Substitutions in an antibody Fv against an Immunity protein 30 domain-containing protein from Bacillota

Target sequence: MLLDYYKSLPDYISTIQLKELFEEFLFSISSRTIDVEIALESLFELSDRQWHTYELLDSDVKSEIETWIIGICNKESINEIELIALIIGRLGLVKVYKHLKNLLNNDNVKNEVRITIQETVAELDGHVEDPYFGMK

Starting Fv: VH: EVQLVESGAEVKKPGSSVKVSCKASGYGFSDSSIHWVRQAPGQGLEWMGGIAPVFDVAYYAQKFQGRVTITADESTSTAYMELSSLRSEDTAVYYCARVDLTEGEYREVWGQGTTVTVSS VL: QSALTQPASVSGSLGQSVTISCTGTSSDIIKKGSVSWYQQHPGKAPNLMIYEDTRQSGVSNRFSGSKSGNTASLTISGLQAEDEADYYCSSSPNITNTVFGGGTKLTVL

The site was mostly helical. The heavy chain covered a patch including target Tyr5, Tyr6, Glu24 and Phe27, while the light chain met target Lys19, Glu20, Glu23 and Asp60. Numbering is sequential along each chain, not an antibody scheme. All structures and binding changes here were computed, not measured.

Trial 1 made heavy-chain Ser33Arg in CDR-H1, where the serine had no steady target contact. The variant behaved as an improved binder in the model and was carried forward. The arginine hydrogen-bonded to target Tyr5 and lay against Glu24, forming a salt bridge, while light-chain Lys32 gained a backbone hydrogen bond with target Lys19. The long, positive side chain probably reached a carboxylate that serine could not.

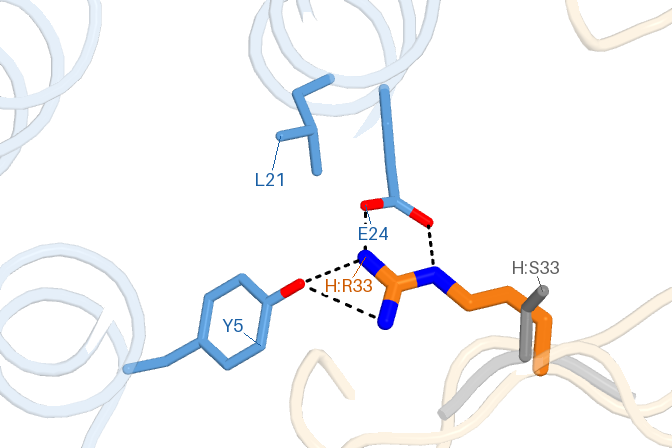
Heavy-chain Ser33Arg, with the old side chain gray, the new one orange, and target Tyr5, Leu21 and Glu24 blue. Dashes in these pictures mark polar contacts in a single prediction; a bond that most other predictions lack is treated as absent in the text.

Trial 2 was heavy-chain Arg33Gln/light-chain Tyr51Phe. The arginine had held target Tyr5 and Glu24, and the framework tyrosine had rested on Ile16. The prediction was a large loss in affinity against the best design so far. No reliable pose emerged. Losing the salt bridge was a plausible cause, though neither substitution was tested alone.

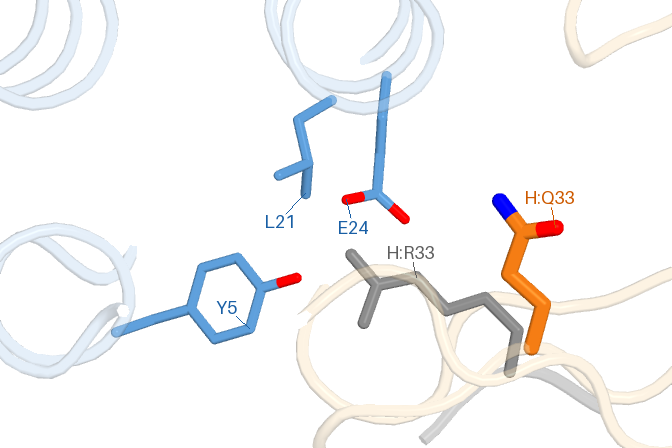
Heavy-chain Arg33Gln with target Tyr5, Leu21 and Glu24.

Trial 3, heavy-chain Asp31Tyr/Arg33Tyr, replaced two residues touching target Tyr5, the second also paired with Glu24. This variant was expected to bind far less avidly than the best design so far. It could not be placed with confidence, so lost charge and added bulk both remained possible explanations.

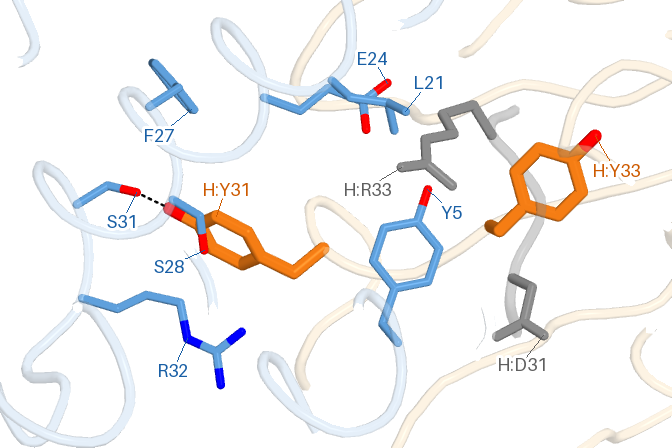
Heavy-chain Asp31Tyr/Arg33Tyr with target residues including Tyr5, Glu24 and Phe27.

Trial 4 made light-chain Lys32Tyr in CDR-L1. The lysine had a salt bridge to target Asp60 and a backbone hydrogen bond with Lys19. The substitution was predicted to weaken binding. Tyrosine only grazed target Lys19, and light-chain Glu52 lost contact with target Ile16, although light-chain Ile95 picked up target Glu20. A neutral ring apparently could not replace a positive charge beside Asp60.

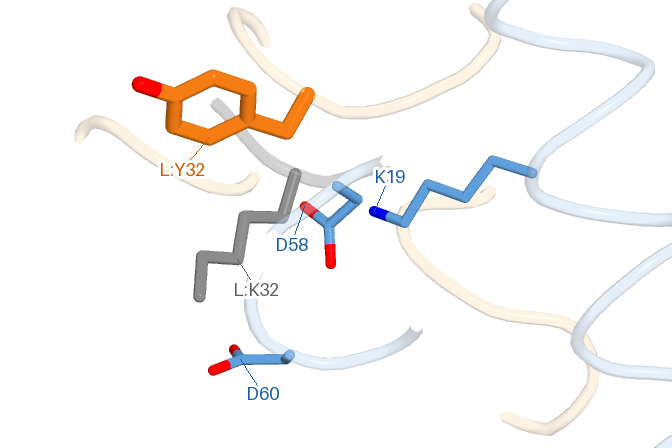
Light-chain Lys32Tyr with target Lys19, Asp58 and Asp60.

Trial 5 was heavy-chain Tyr106Lys, at a CDR-H3 residue that just brushed target Gln17. As modelled, it behaved as a binder about equivalent to the best design so far, and it was not kept. Lysine was equally peripheral, and light-chain Ile95 gained contact with target Glu20. Position 106 probably contributed little with either side chain.

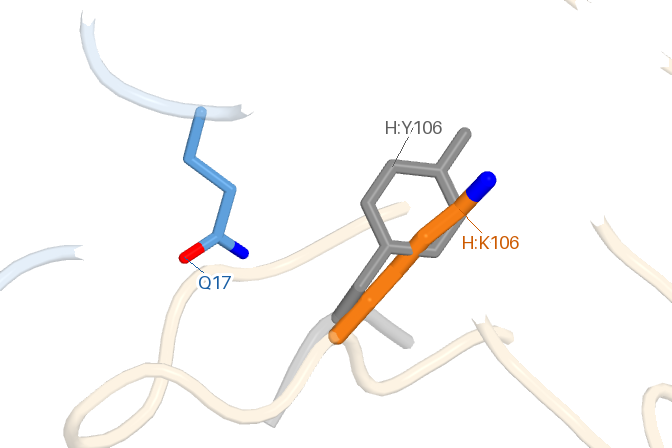
Heavy-chain Tyr106Lys with target Gln17.

Trial 6 made heavy-chain Asp31Val, where the aspartate lay against target Tyr5. The calculation showed essentially no change in affinity, and aspartate stayed. Valine touched the same ring, suggesting that this contact did not need a charge.

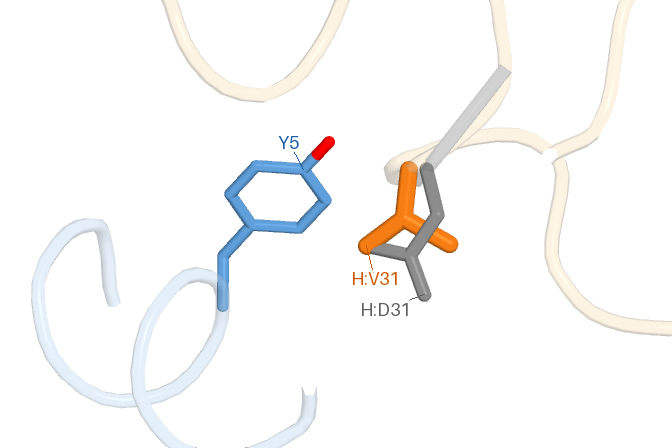
Heavy-chain Asp31Val with target Tyr5.

Trial 7 was heavy-chain Arg33Gln/Leu101Tyr. The arginine had engaged target Tyr5 and Glu24, and the CDR-H3 leucine had touched Leu21. Binding was expected to be much less avid than for the best design so far. There was no trustworthy pose to inspect. Arg33Gln, shared with trial 2, was the natural suspect, but the new tyrosine could have contributed.

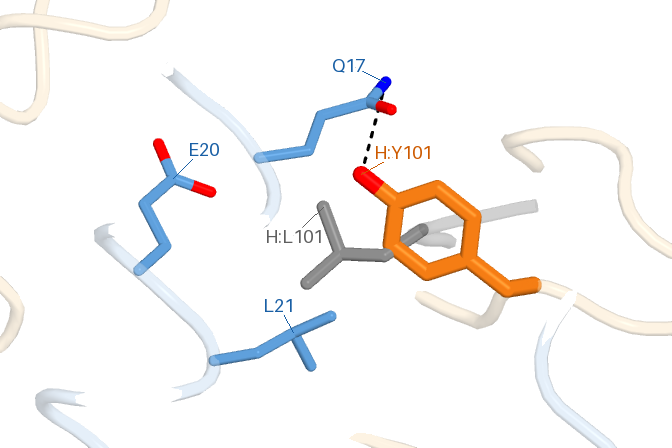
Heavy-chain Leu101Tyr with target Gln17, Glu20 and Leu21.

Trial 8 made light-chain Ser34His in CDR-L1, where serine touched target Ile16 and hydrogen-bonded to Glu20. It was predicted to leave binding about unchanged and was not adopted. Histidine made the same contacts, so the larger polar side chain seemed only to repeat the serine's job.

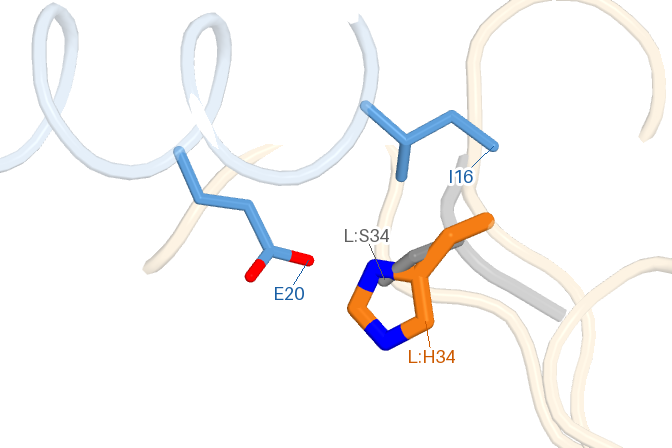
Light-chain Ser34His with target Ile16 and Glu20.

Trial 9 was heavy-chain Phe55Tyr in CDR-H2. The phenylalanine sat among target Leu2, Tyr5, Tyr6 and Glu24, with a backbone hydrogen bond to Arg32. The modelled variant roughly matched the best design so far and was set aside. Tyrosine added a hydrogen bond to target Tyr6 and exchanged the Tyr5 contact for Ser28. The new bond may only have repaid the cost of taking a hydroxyl out of water.

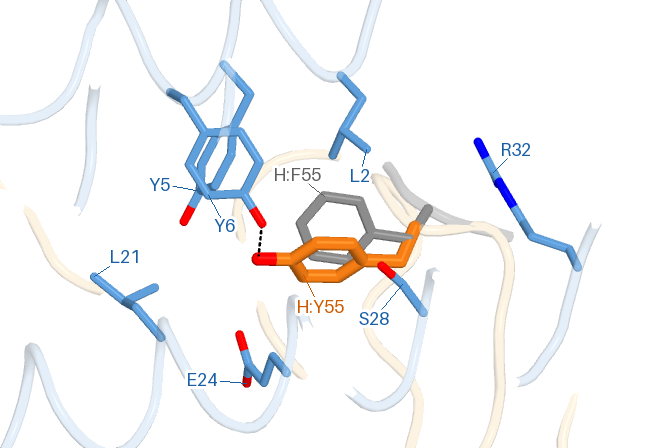
Heavy-chain Phe55Tyr with target residues including Tyr5, Tyr6 and Ser28.

Trial 10 made heavy-chain Tyr59Phe/Val99Arg. The CDR-H2 tyrosine had leaned on target Phe27, while the CDR-H3 valine had no steady contact. The result was a computed gain in affinity, and both substitutions were carried forward. The phenylalanine still met target Phe27 and the arginine found no steady partner, so the contacts did not explain the gain. A less polar ring or extra positive charge near an acidic surface might have helped, but neither was isolated.

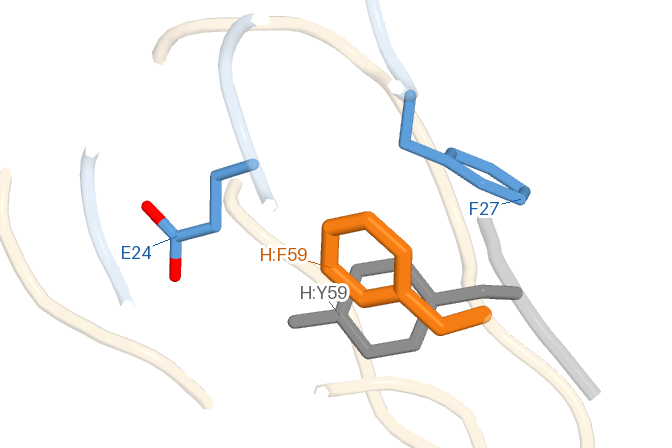
Heavy-chain Tyr59Phe with target Glu24 and Phe27.

Trial 11, heavy-chain Asp31Glu, lengthened the acid resting on target Tyr5. The variant was expected to bind about as avidly as the best design so far and was not kept. Glutamate preserved that contact, and heavy-chain Phe59 gained one with target Glu24. As with valine, modest changes in shape here seemed to matter little.

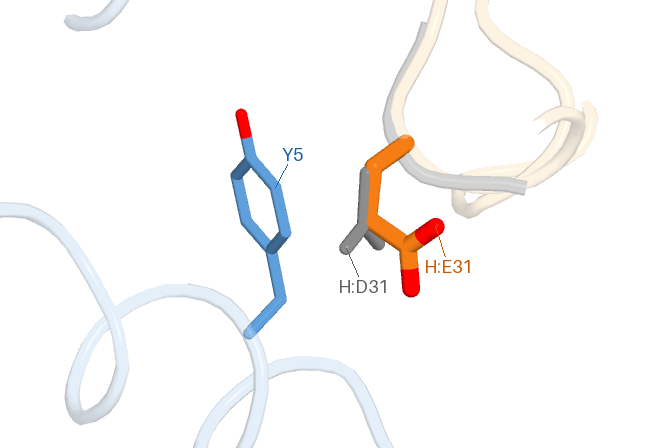
Heavy-chain Asp31Glu with target Tyr5.

Trial 12 was heavy-chain Asp31Gly/light-chain Pro93Lys. The aspartate had touched target Tyr5, and the CDR-L3 proline had a backbone hydrogen bond with Lys19. The pair was predicted to weaken binding greatly. Glycine hardly reached target Tyr5, and the lysine lay against Glu23 without the Lys19 bond. Light-chain Ile95 lost its packing against target Glu23, while light-chain Tyr51 gained a hydrogen bond to target Glu20. Adding glycine and removing proline can each loosen a loop, so either could have been responsible.

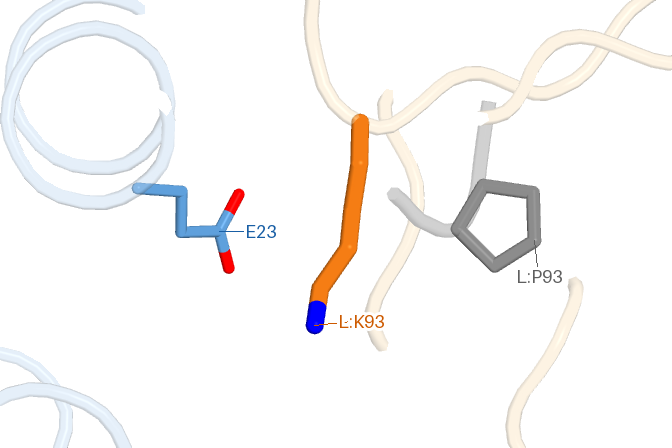
Light-chain Pro93Lys with target Glu23, the old binder laid onto the new pose.

Trial 13 made heavy-chain Leu101Phe, where leucine contacted target Gln17 and Leu21. In the model it behaved much like the best design so far, and leucine stayed. The ring kept target Gln17 and traded Leu21 for Ile13, probably exchanging one hydrophobic contact for another of similar worth.

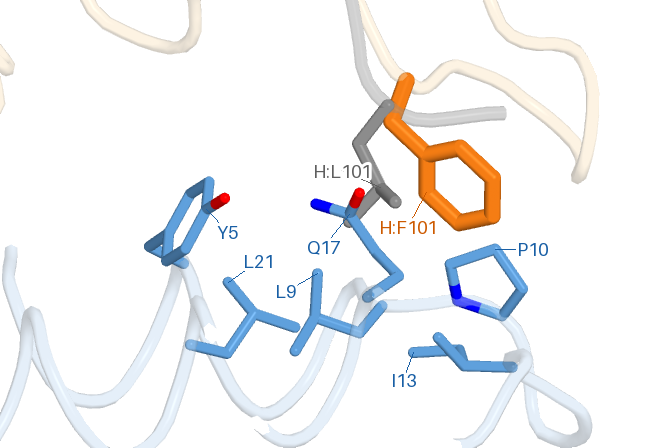
Heavy-chain Leu101Phe with target residues including Ile13, Gln17 and Leu21.

Trial 14 was heavy-chain Arg33Leu alone, replacing the partner of target Tyr5 and Glu24. The calculation gave a large loss in affinity. No dependable pose was found. This time the loss belonged to position 33, and it suggested that nonpolar bulk could not stand in for arginine's reach, charge and hydrogen bonding. That reading also fitted the serine, glutamine and tyrosine versions.

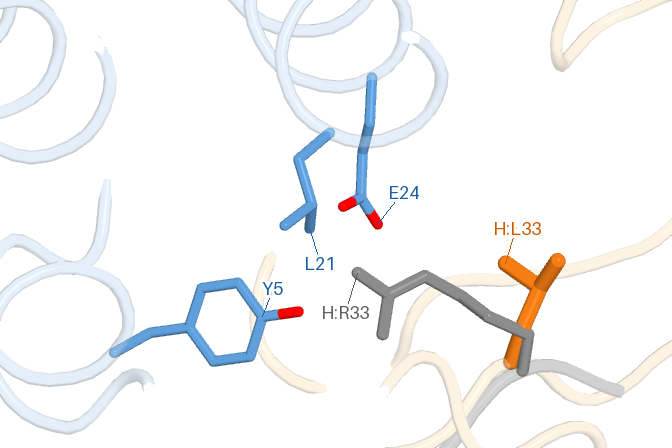
Heavy-chain Arg33Leu with target Tyr5, Leu21 and Glu24.

Trial 15, heavy-chain Leu101Asn, put an amide in place of the leucine against target Gln17 and Leu21. It was expected to bind less avidly than the best design so far. Asparagine lost target Leu21 and only skimmed Gln17. Since phenylalanine had been tolerated, the position appeared to prefer a sizeable hydrophobic side chain.

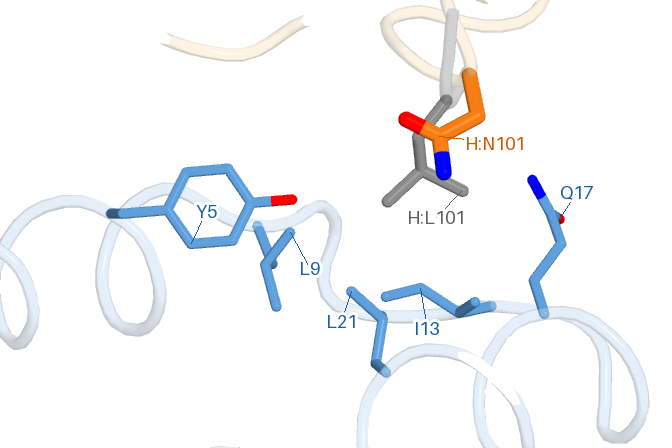
Heavy-chain Leu101Asn with target residues including Ile13, Gln17 and Leu21.

Trial 16 was heavy-chain Phe55Glu/light-chain Ile95Asn. The phenylalanine had contacted target Leu2, Tyr5, Tyr6 and Glu24, and the CDR-L3 isoleucine Glu23, Glu24 and Phe27, with backbone hydrogen bonds to Arg32 and Glu23 respectively. The pair was predicted to weaken binding severely, and its placement on the target was uncertain. Both substitutions made nonpolar contact residues polar, and one risked repulsion from target Glu24, but their effects could not be separated.

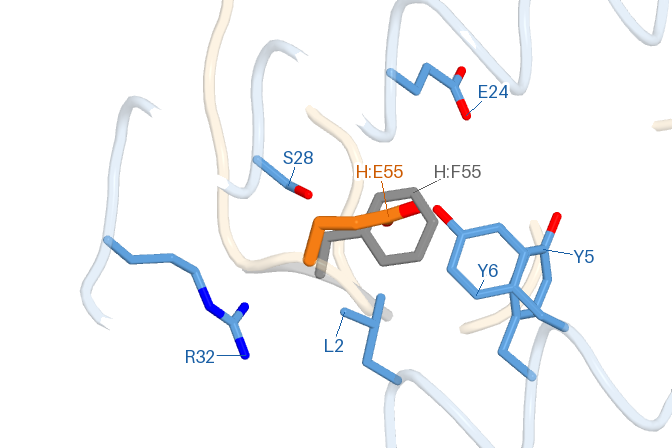
Heavy-chain Phe55Glu, laid onto the earlier design's pose, with target residues including Tyr5, Tyr6 and Glu24.

Trial 17 made heavy-chain Phe55Leu, replacing the same ring among target Leu2, Tyr5, Tyr6 and Glu24. The modelled variant behaved as an improved binder and was kept. Leucine retained target Tyr6, Glu24 and the backbone bond to Arg32 but gave up Leu2 and Tyr5. Heavy-chain Phe59 gained contact with target Glu24, although that had also happened without benefit in trial 11. A smaller hydrophobic side chain may have fitted more easily than either aromatic ring, but the contacts alone did not establish why.

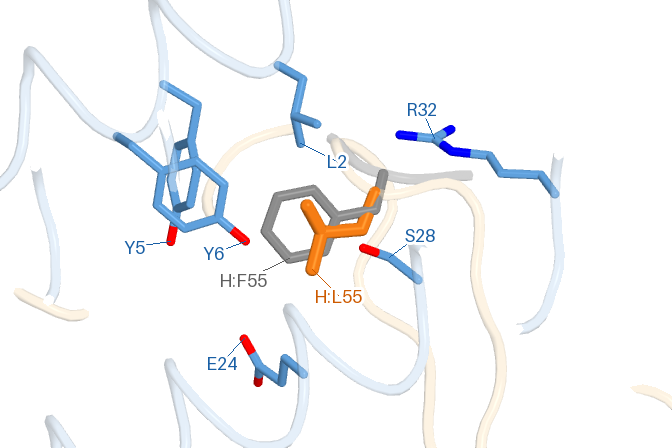
Heavy-chain Phe55Leu with target residues including Tyr6, Glu24 and Arg32.

The best design overall carried heavy-chain Ser33Arg/Phe55Leu/Tyr59Phe/Val99Arg and an unchanged light chain. It had a confidently modelled interface and was predicted to bind far better than the start.

Final Fv: VH: EVQLVESGAEVKKPGSSVKVSCKASGYGFSDSRIHWVRQAPGQGLEWMGGIAPVLDVAFYAQKFQGRVTITADESTSTAYMELSSLRSEDTAVYYCARRDLTEGEYREVWGQGTTVTVSS VL: QSALTQPASVSGSLGQSVTISCTGTSSDIIKKGSVSWYQQHPGKAPNLMIYEDTRQSGVSNRFSGSKSGNTASLTISGLQAEDEADYYCSSSPNITNTVFGGGTKLTVL

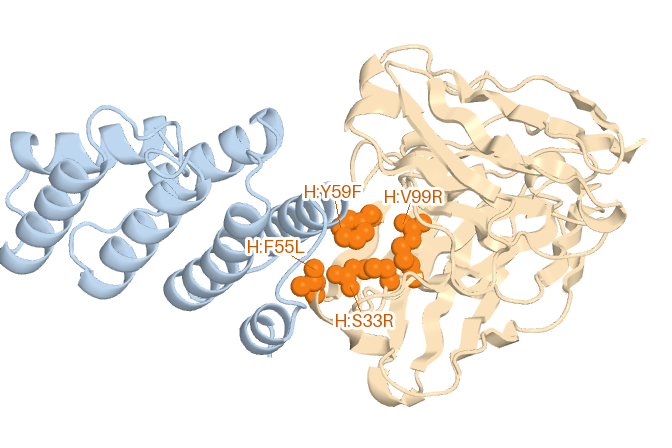
The whole final complex, with the target pale blue, the binder pale orange and the side chains that differ from the start as orange spheres.

Overall, the predictions favored positive charges placed against the target's acids, with nonpolar packing alongside. The clearest preferences were heavy-chain Arg33 at target Glu24 and Tyr5, and light-chain Lys32, which ended up bridging target Asp58 and Asp60. On the heavy chain, they favored leucine at 55 against target Tyr6, leucine or phenylalanine at 101 (though it was not among the final contacts), and Phe59 on target Phe27, tested only together with Arg99. Heavy-chain position 31 accepted aspartate, glutamate or valine, and light-chain position 34 accepted serine or histidine as a partner for target Glu20.

The predictions argued against removing heavy-chain Arg33 or light-chain Lys32, and against a small polar residue at heavy-chain 101. On the weaker evidence of paired substitutions, they also favored avoiding an acid at heavy-chain 55 or glycine at heavy-chain 31, and keeping light-chain Pro93 and Ile95 against target Lys19 and Glu23.